User: The target is the Dockerin domain-containing protein from Ruegeria, possibly just one domain of it.

Target sequence: MDALQVLRISVGLDPTWGPASPKNLIAADFNRDGSVNALDALSILQVAVGQPTAVRPEWVFIDSDADLSGITRTDVSYDTGANVVAVDGVIATDMTSILLGNLEAP

Starting binder: HSIKDLLKALAQEALVLLLKAVGIDPDPLPFKVDDDDDGGKVEVKVEEGDLKARAEARPDDDDPNEYKLKLKLKKVDLKGKANINIIA

A model of the two together, with the target as the first chain:
């Protein structure tokens, strides 16, 4: 259950399958306030049961080469988007998309 | 509701934003979607004159919580830098 995993993270526990990855922490910060807390878990539950909430599911897009090693439960800071440069008339970039509120075991 | 619908939306939005970021109006362009891959990936592409652009979206093989996007745009005299910030 996604809300269960977020609630565990919010109190300093690991998800039931093991330590949370940086991408797990990004997904767990459902309201994008920079930390994983019980409000994220509540908002996920509200969406799941169709109750009103100000927070909606959304994707965030991250440069696949971004360094996420600084992300913690209490400091979920990351840049969205990717900077691209045209080289000989060509732009090519790889991005990673994470659906906020979606946590699954590896 | 399906993963294919999600991947279509991701790929098309990414390609639209890339085109806008480099100053190309996507509205008149003939977008084609290829979603008949049973492996769960979707490609959206456009070819118009000297413009060739495509976006491929797929689930990650090793992490079910993430989706991979591959974007490529080719156009004669394309220059400069841009930031692509996708909000969906």
């Amino acid at each position: 259950m996604d809300a269960l995993q977020v609630l565990r993270i919010s109190v300093g526990l690991d998800p039931t399958w093991g330590p949370a990855s940086p991408k797990n922490l990004i997904a767990a910060d459902f309201n994008r306030d920079g930390s994983v807390n019980a409000l994220d878990a509540l908002s996920i539950l509200q969406v799941a049961v169709g109750q009103p909430t100000a927070v909606r599911p959304e994707w965030v897009f991250i440069d696949s080469d971004a360094d996420l090693s600084g992300i913690t439960r209490t400091d979920v800071s990351y840049d969205t988007g990717a900077n691209v440069v045209a080289v000989d008339g060509v732009i090519a970039t790889d991005m990673t998309s994470i659906l906020l509120g979606n946590l699954e075991a590896p | 509701h399906s993963i294919k619908d999600l991947l279509k939306a991701l790929a098309q939005e990414a390609l639209v934003l890339l085109l806008k970021a480099v100053g190309i109006d996507p509205d008149p362009l003939p977008f084609k979607v290829d979603d008949d891959d049973d492996g769960g990936k979707v490609e959206v592409k456009v070819e118009e004159g000297d413009l060739k652009a495509r976006a491929e979206a797929r689930p990650d093989d090793d992490d079910p919580n993430e989706y991979k996007l591959k974007l490529k745009l080719k156009k004669v005299d394309l220059k400069g830098k841009a930031n692509i910030n996708i909000i969906a």

All structures and outcomes here are computed predictions, and none comes from an experiment.

What happens with E to D at position 66 and L to H at position 69? Binder E66 touches target T96 and forms a salt bridge with K23, while L69 rests on target F61 and M95.

Advisor: Predicted binding is greatly reduced, and the model cannot place this binder reliably. Histidine may suit that hydrophobic patch poorly, but the shorter acid could also contribute.

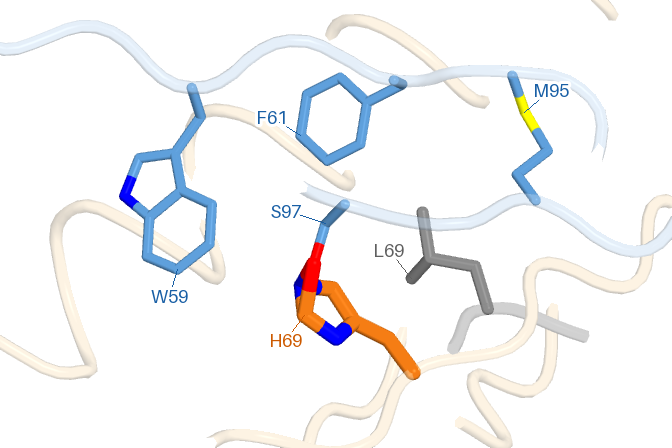
L to H at position 69 near target F61 and M95, with the old side chain gray, the new one orange and target residues blue. The close-ups each come from a single predicted structure, whose polar contacts are dashed; the text follows the consensus of the predictions, so the two can differ.

User: What about K to R at position 81 and A to L at position 82? K81 touches target V85, and the binder's A82 makes a backbone hydrogen bond with target V84.

Advisor: This candidate underperforms in silico, with no dependable binding geometry. Leucine may be too bulky for this loop, though that is only an inference.

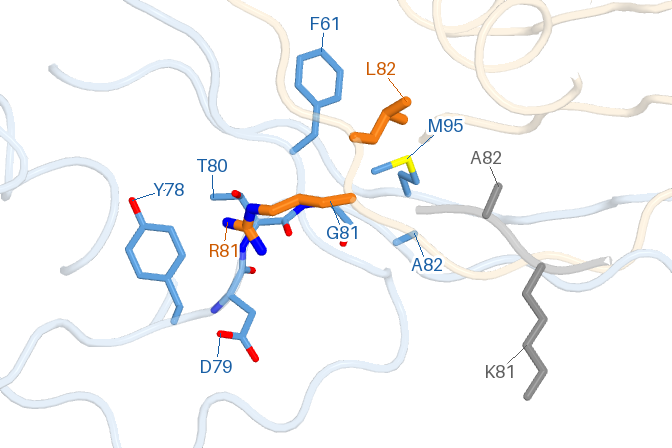
K to R at position 81 and A to L at position 82, overlaid on the earlier pose near target T80, G81 and A82.

User: Consider A to N at position 14, K to E at position 74 and I to N at position 87. Only K74 has a steady contact, with target V90.

Advisor: The candidate is inferior by the score. Its placement is uncertain, so contacts cannot explain the loss.

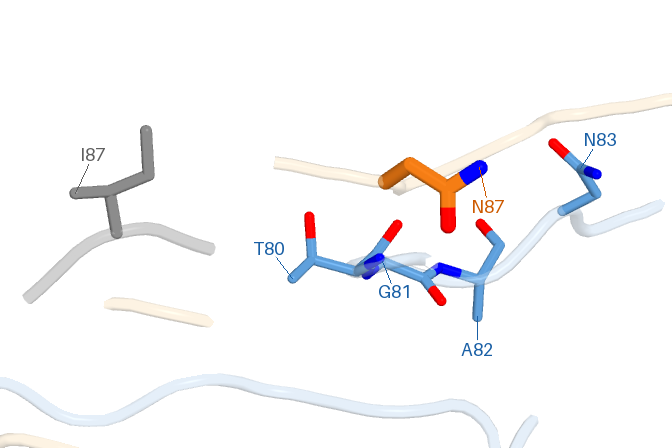
I to N at position 87, overlaid on the earlier pose near target T80 and N83.

User: And E to V at position 66, I to N at position 87 and A to Q at position 88? E66 pairs with target K23, I87 lacks a stable partner, and A88 touches target W59.

Advisor: Predicted binding is improved, and this becomes the working design. V66 lies against target K23, so the salt bridge appears dispensable. N87 stays unengaged, Q88 grazes target R32 and E58, and binder E13 gains target F61. No single mutation can be credited.

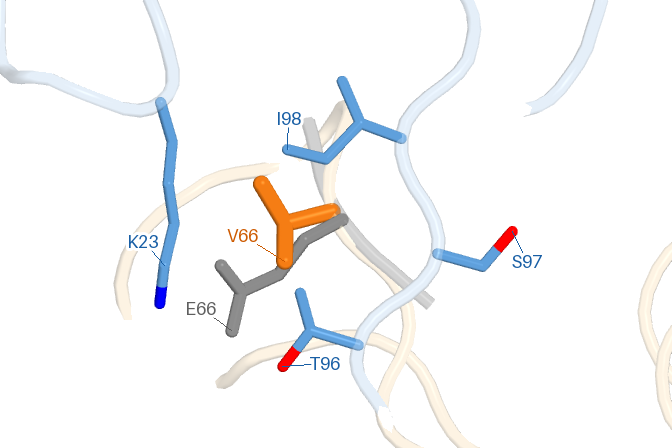
E to V at position 66 beside target K23 and T96.

User: Next is A to Q at position 14 with L to M at position 71. A14 grazes target F61, and L71 sits against target T93 and M95.

Advisor: The model finds this less likely to bind than the working design. Q14 reaches target F61, but E13 loses it, and M71 no longer touches target M95. Branched leucine may fit that surface better.

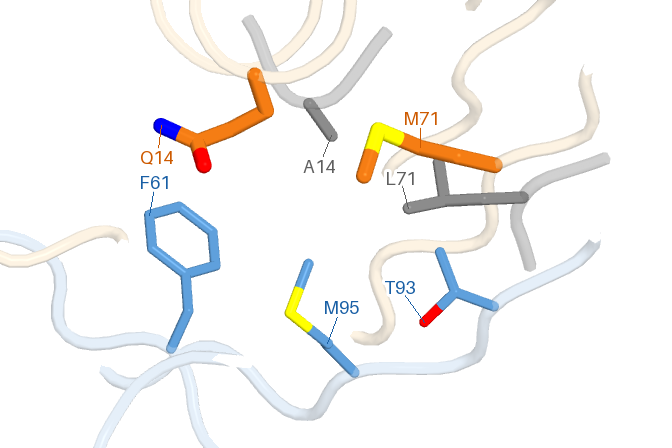
L to M at position 71 and A to Q at position 14, with target F61, T93 and M95.

User: How about P to A at position 64 and K to R at position 75? P64 lies along target E104, A105 and P106, and K75 bonds to target G89 through its backbone.

Advisor: Predicted binding is essentially unchanged, so the working design stays. A64 touches only target E104, suggesting the other proline contacts matter little. R75 keeps the backbone bond.

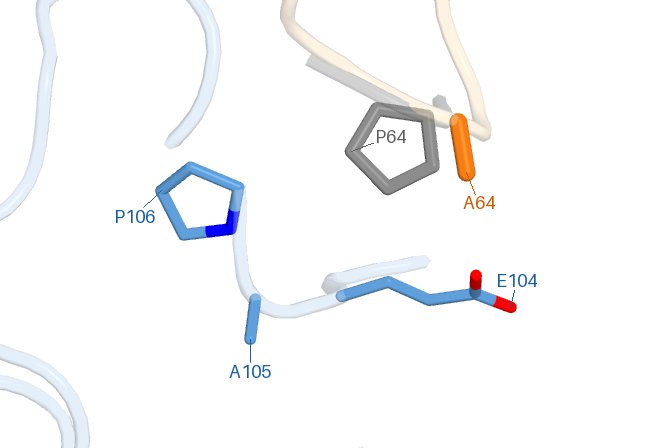
P to A at position 64 beside target E104, A105 and P106.

User: What of V to Q at position 22 and Y to F at position 67? V22 brushes target I91, while Y67 touches target W59 and pairs its backbone with S97.

Advisor: By the score, it is inferior. Both new residues keep those contacts, though E13 loses target F61. The missing hydroxyl or the added polarity at 22 might matter, but the contacts leave this unresolved.

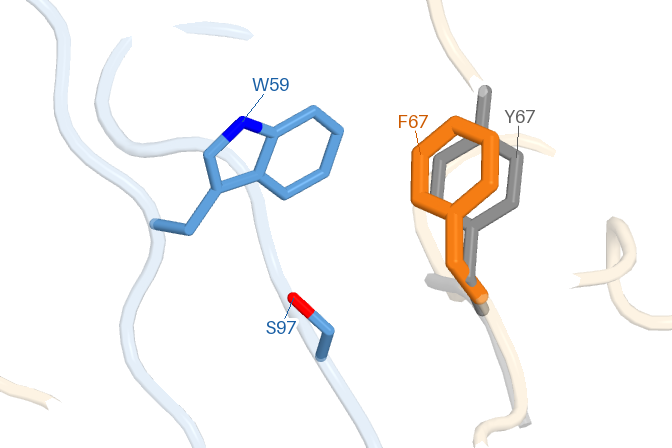
Y to F at position 67 with target W59 and S97.

User: Suppose K to G at position 79 and A to G at position 82. K79 grazes target A86, and binder A82 has its backbone bond to target V84.

Advisor: This outperforms the working design in silico and replaces it. Neither glycine makes a firm contact, but the strand pairing shifts: binder I84 now bonds to target V84 instead of A82, and packs against I91. Glycine's flexibility probably permits the rearrangement.

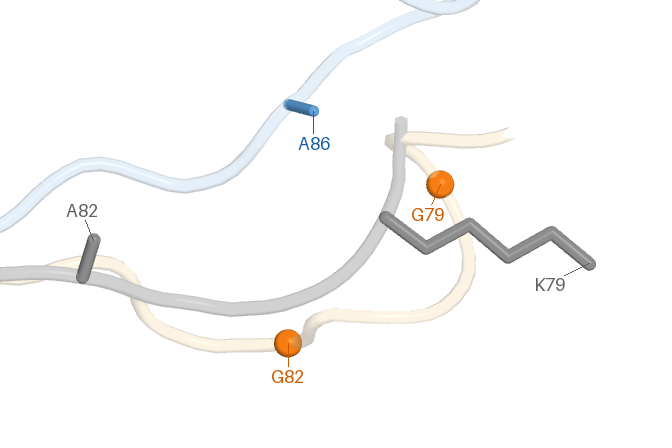
A to G at position 82 and K to G at position 79 near target A86, with the old binder overlaid on the new pose.

User: Now take Y to L at position 67, L to T at position 69 and I to P at position 86. Y67 touches target W59, L69 covers F61 and M95, and I86 touches M95 and bonds to the backbone of target A82.

Advisor: The candidate is far less likely to bind, by the model. L67 still meets target W59, but T69 loses leucine's packing. P86 touches target F61 and M95 but loses the backbone bond. Proline has no amide hydrogen to donate, which plausibly disrupts the strand.

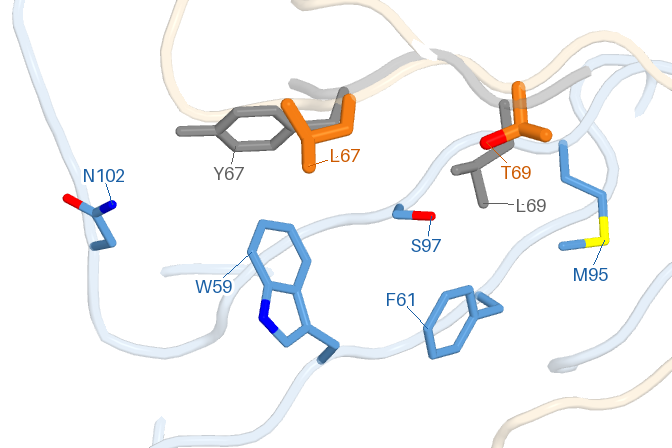
Y to L at position 67 and L to T at position 69, with target W59, F61 and M95.

User: What if Y to L at position 67 and L to T at position 69 come with L to Q at position 6? Like Y67, L6 leans on target W59.

Advisor: It underperforms in silico. Q6 and L67 both reach target W59, but may cover its ring less well, and T69 keeps only its backbone bond. The milder loss points toward proline in the previous candidate.

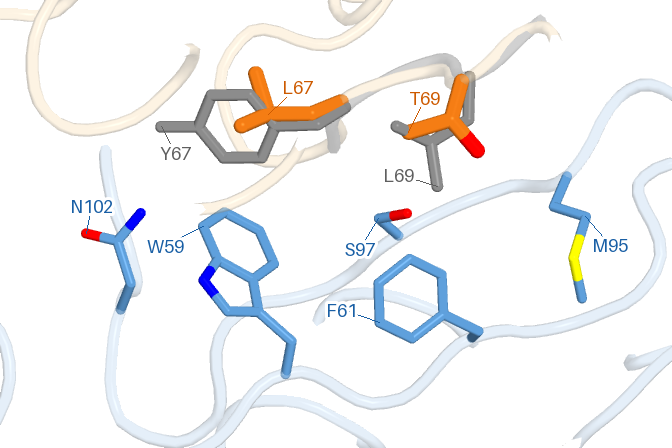
L to T at position 69 and Y to L at position 67, with target W59, M95 and S97.

User: Then L to F at position 71, N to G at position 83 and I to E at position 84? L71 touches target T93 and M95, binder N83 hydrogen-bonds to target N83, and I84 packs against target V84 and I91.

Advisor: Predicted binding is sharply reduced. F71 keeps leucine's contacts, G83 loses the hydrogen bond, and E84 retains only its backbone pairing. A charge facing that hydrophobic patch is a likely cause, though it is not isolated.

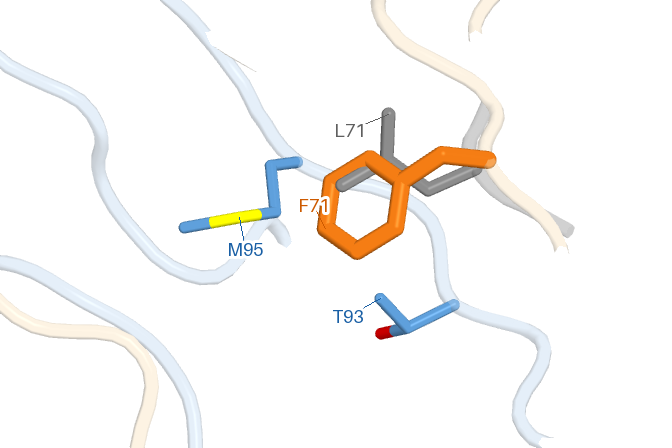
L to F at position 71 against target T93 and M95.

User: How do L to V at position 10 and G to V at position 82 fare? L10 touches target W59, F61 and S97, and G82 skims target V84 through A86.

Advisor: They leave the binder inferior by the score. V10 falls short of target S97. V82 takes over target V84 and I91 from binder I84, apparently undoing the shifted pairing.

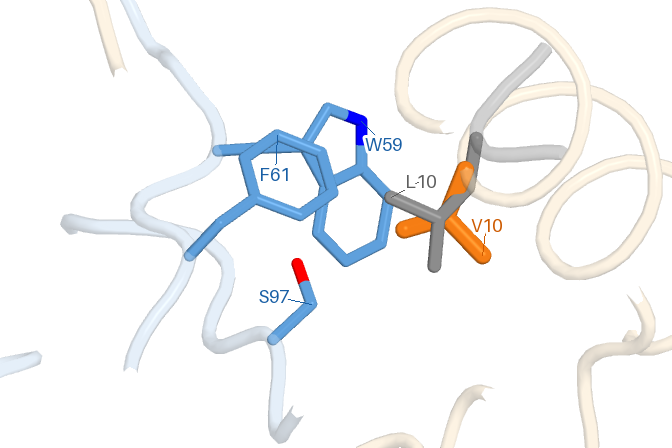
L to V at position 10 with target W59, F61 and S97.

User: What about L to T at position 69 with K to E at position 74? L69 rests on target F61 and M95, and K74 on target V90.

Advisor: The model rates this more likely to bind, making it the working design. T69 keeps the backbone pairing and adds hydrogen bonds to target S97 and the M95 backbone. E74 still touches target V90, and binder A14 gains F61. Threonine's hydroxyl may repay the lost packing, although both mutations also appear in losing candidates, so context seems to matter.

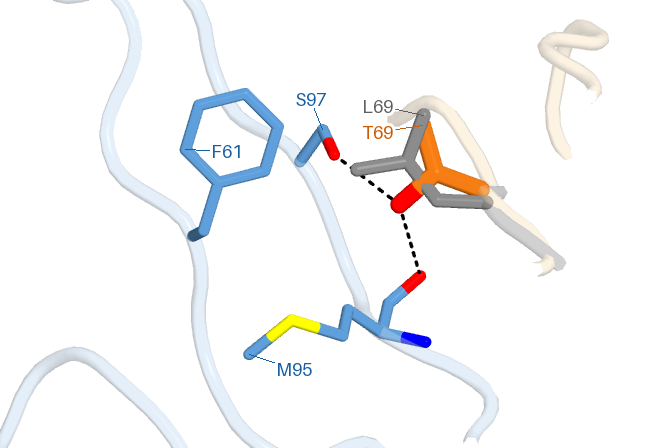
L to T at position 69 with target F61, M95 and S97.

User: Consider L to V at position 10, K to L at position 75 and I to P at position 86. L10 touches target W59, F61 and S97, while K75 and I86 make backbone bonds to target G89 and A82, respectively.

Advisor: It underperforms badly in silico. V10 loses target S97, and L75 keeps its bond. P86 only grazes target G81, and binder I84 loses V84 and I91, suggesting that proline unsettles the neighboring strand pairing too.

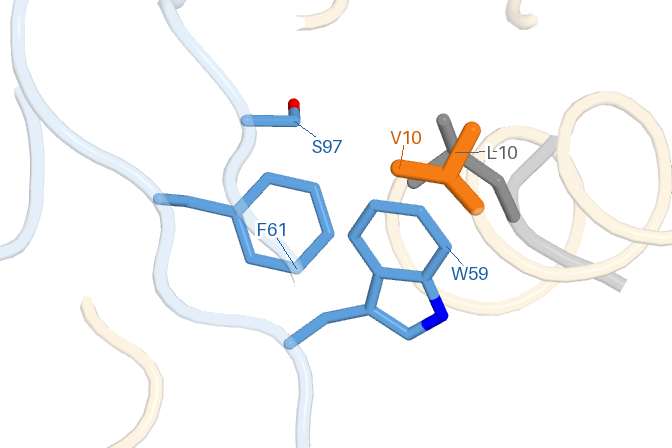
L to V at position 10 near target W59, F61 and S97.

User: And L to M at position 18, V to S at position 66 and K to L at position 72? The old residues touch target I91, K23 and V90, respectively.

Advisor: Predicted binding is reduced. S66 adds a hydrogen bond to target K23, but M18 loses I91, and L72 moves to target A92. Lost hydrophobic cover may outweigh an exposed polar contact.

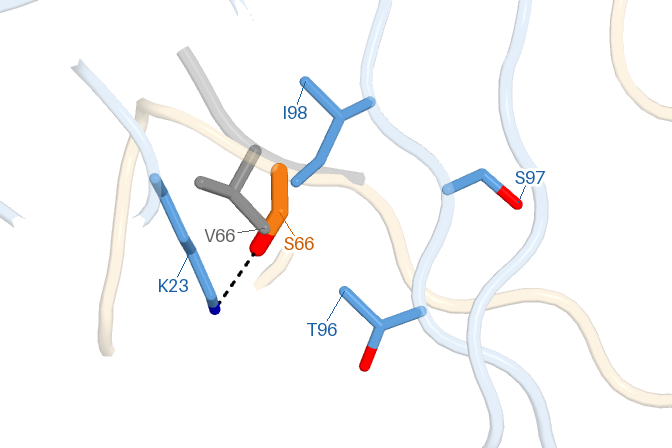
V to S at position 66 beside target K23 and T96.

User: What happens with Y to L at position 67 and I to P at position 86? Y67 lies against target W59 and S97, and I86 touches target V84 and bonds to A82.

Advisor: This candidate is far inferior by the score. The binder shifts, L67 stops packing against target S97, and P86 meets target F61 and M95 without its backbone bond. Binder L10 and E13 leave target W59, so the disruption seems to spread to the helix.

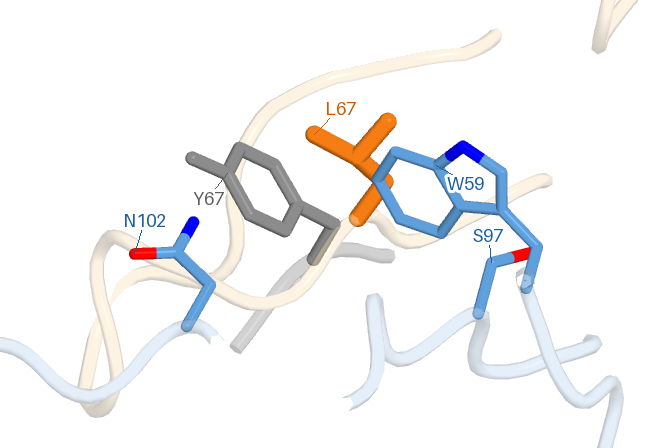
Y to L at position 67 with target W59, S97 and N102.

User: What about A to N at position 14 alongside Y to L at position 67? A14 touches target F61, and Y67 touches W59 and S97.

Advisor: Binding is less likely, by the model. N14 still meets target F61, while L67 keeps its backbone bond to S97 but loses the packing there. Either a polar group against F61 or the missing tyrosine ring could be responsible.

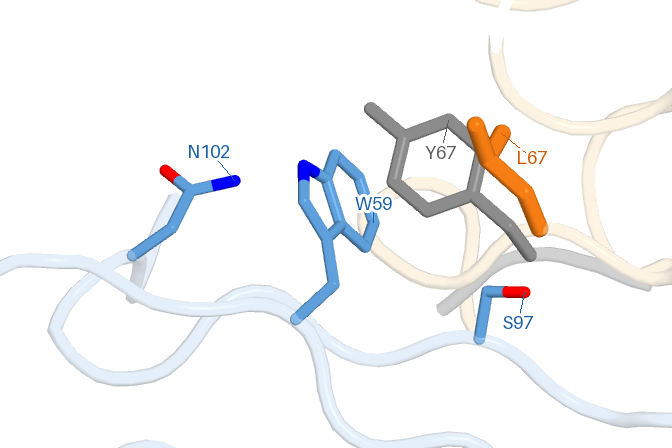
Y to L at position 67 beside target W59 and S97.

User: How about just K to L at position 75 and I to P at position 86? Their backbones bond to target G89 and A82, respectively.

Advisor: Predicted binding is strongly reduced, even with L10 intact. L75 holds its bond, whereas P86 loses its own and touches target F61. Binder I84 also unpairs from target V84. Proline is the common factor in these large strand-related losses, though it never appears alone.

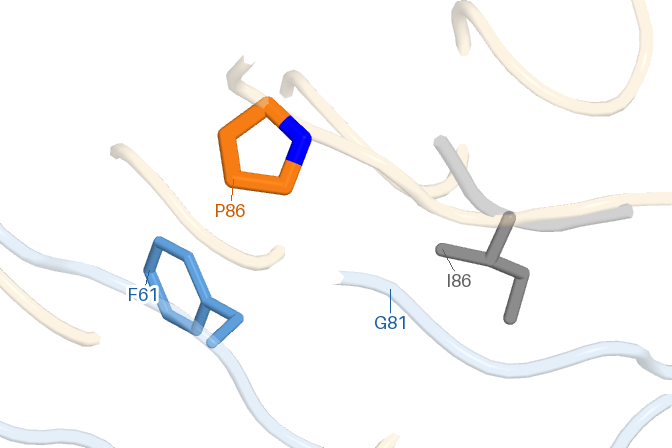
I to P at position 86 near target F61 and G81, with the old binder overlaid on the new pose.

User: And L to V at position 10 with G to V at position 82 on this working design? L10 touches target W59, F61 and S97, and G82 now bonds to the backbone of target A86.

Advisor: The pair again underperforms in silico. V10 loses target S97, and V82 displaces binder I84 from target V84 and I91. Either change may be the cause.

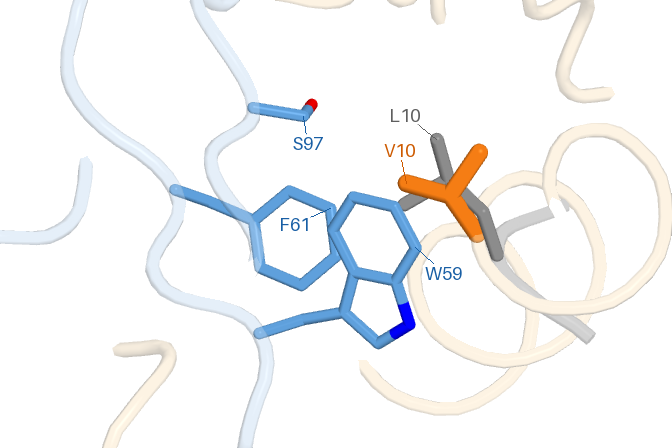
L to V at position 10 facing target W59, F61 and S97.

User: Which design comes out best, and what does this target want?

Advisor: The best carries V66, T69, E74, G79, G82, N87 and Q88. It is far superior to the start by the score, and its modelled interface is confident.

Final binder: HSIKDLLKALAQEALVLLLKAVGIDPDPLPFKVDDDDDGGKVEVKVEEGDLKARAEARPDDDDPNVYKTKLKLEKVDLGGKGNININQ

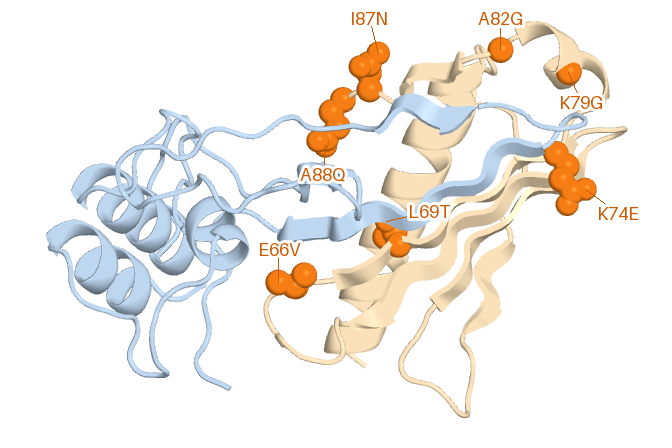
The final complex, with the target pale blue, the binder pale orange and side chains that differ from the start as orange spheres.

The predictions favor a binder that pairs backbones with two target strands: binder positions 67 to 75 along target S97 to G89, and 82 to 86 along target A86 to A82. Between them, the binder's first helix covers target W59 and F61 with L6, L10, E13, A14 and L17, and reaches I91 with L18.

On the binder, they favor tyrosine at 67 against target W59, leucine at 71 over M95, and isoleucine at 84 and 86 against I91 and V84. Threonine at 69 can hydrogen-bond to target S97, glycine suits 82, and 66 needs no charge.

They disfavor proline at 86 most consistently. Also best avoided are a charge at 84, histidine at 69, bulk at 82, a shorter side chain at 10 and polar amides at 14. Because every candidate combines mutations, these individual preferences remain inferences.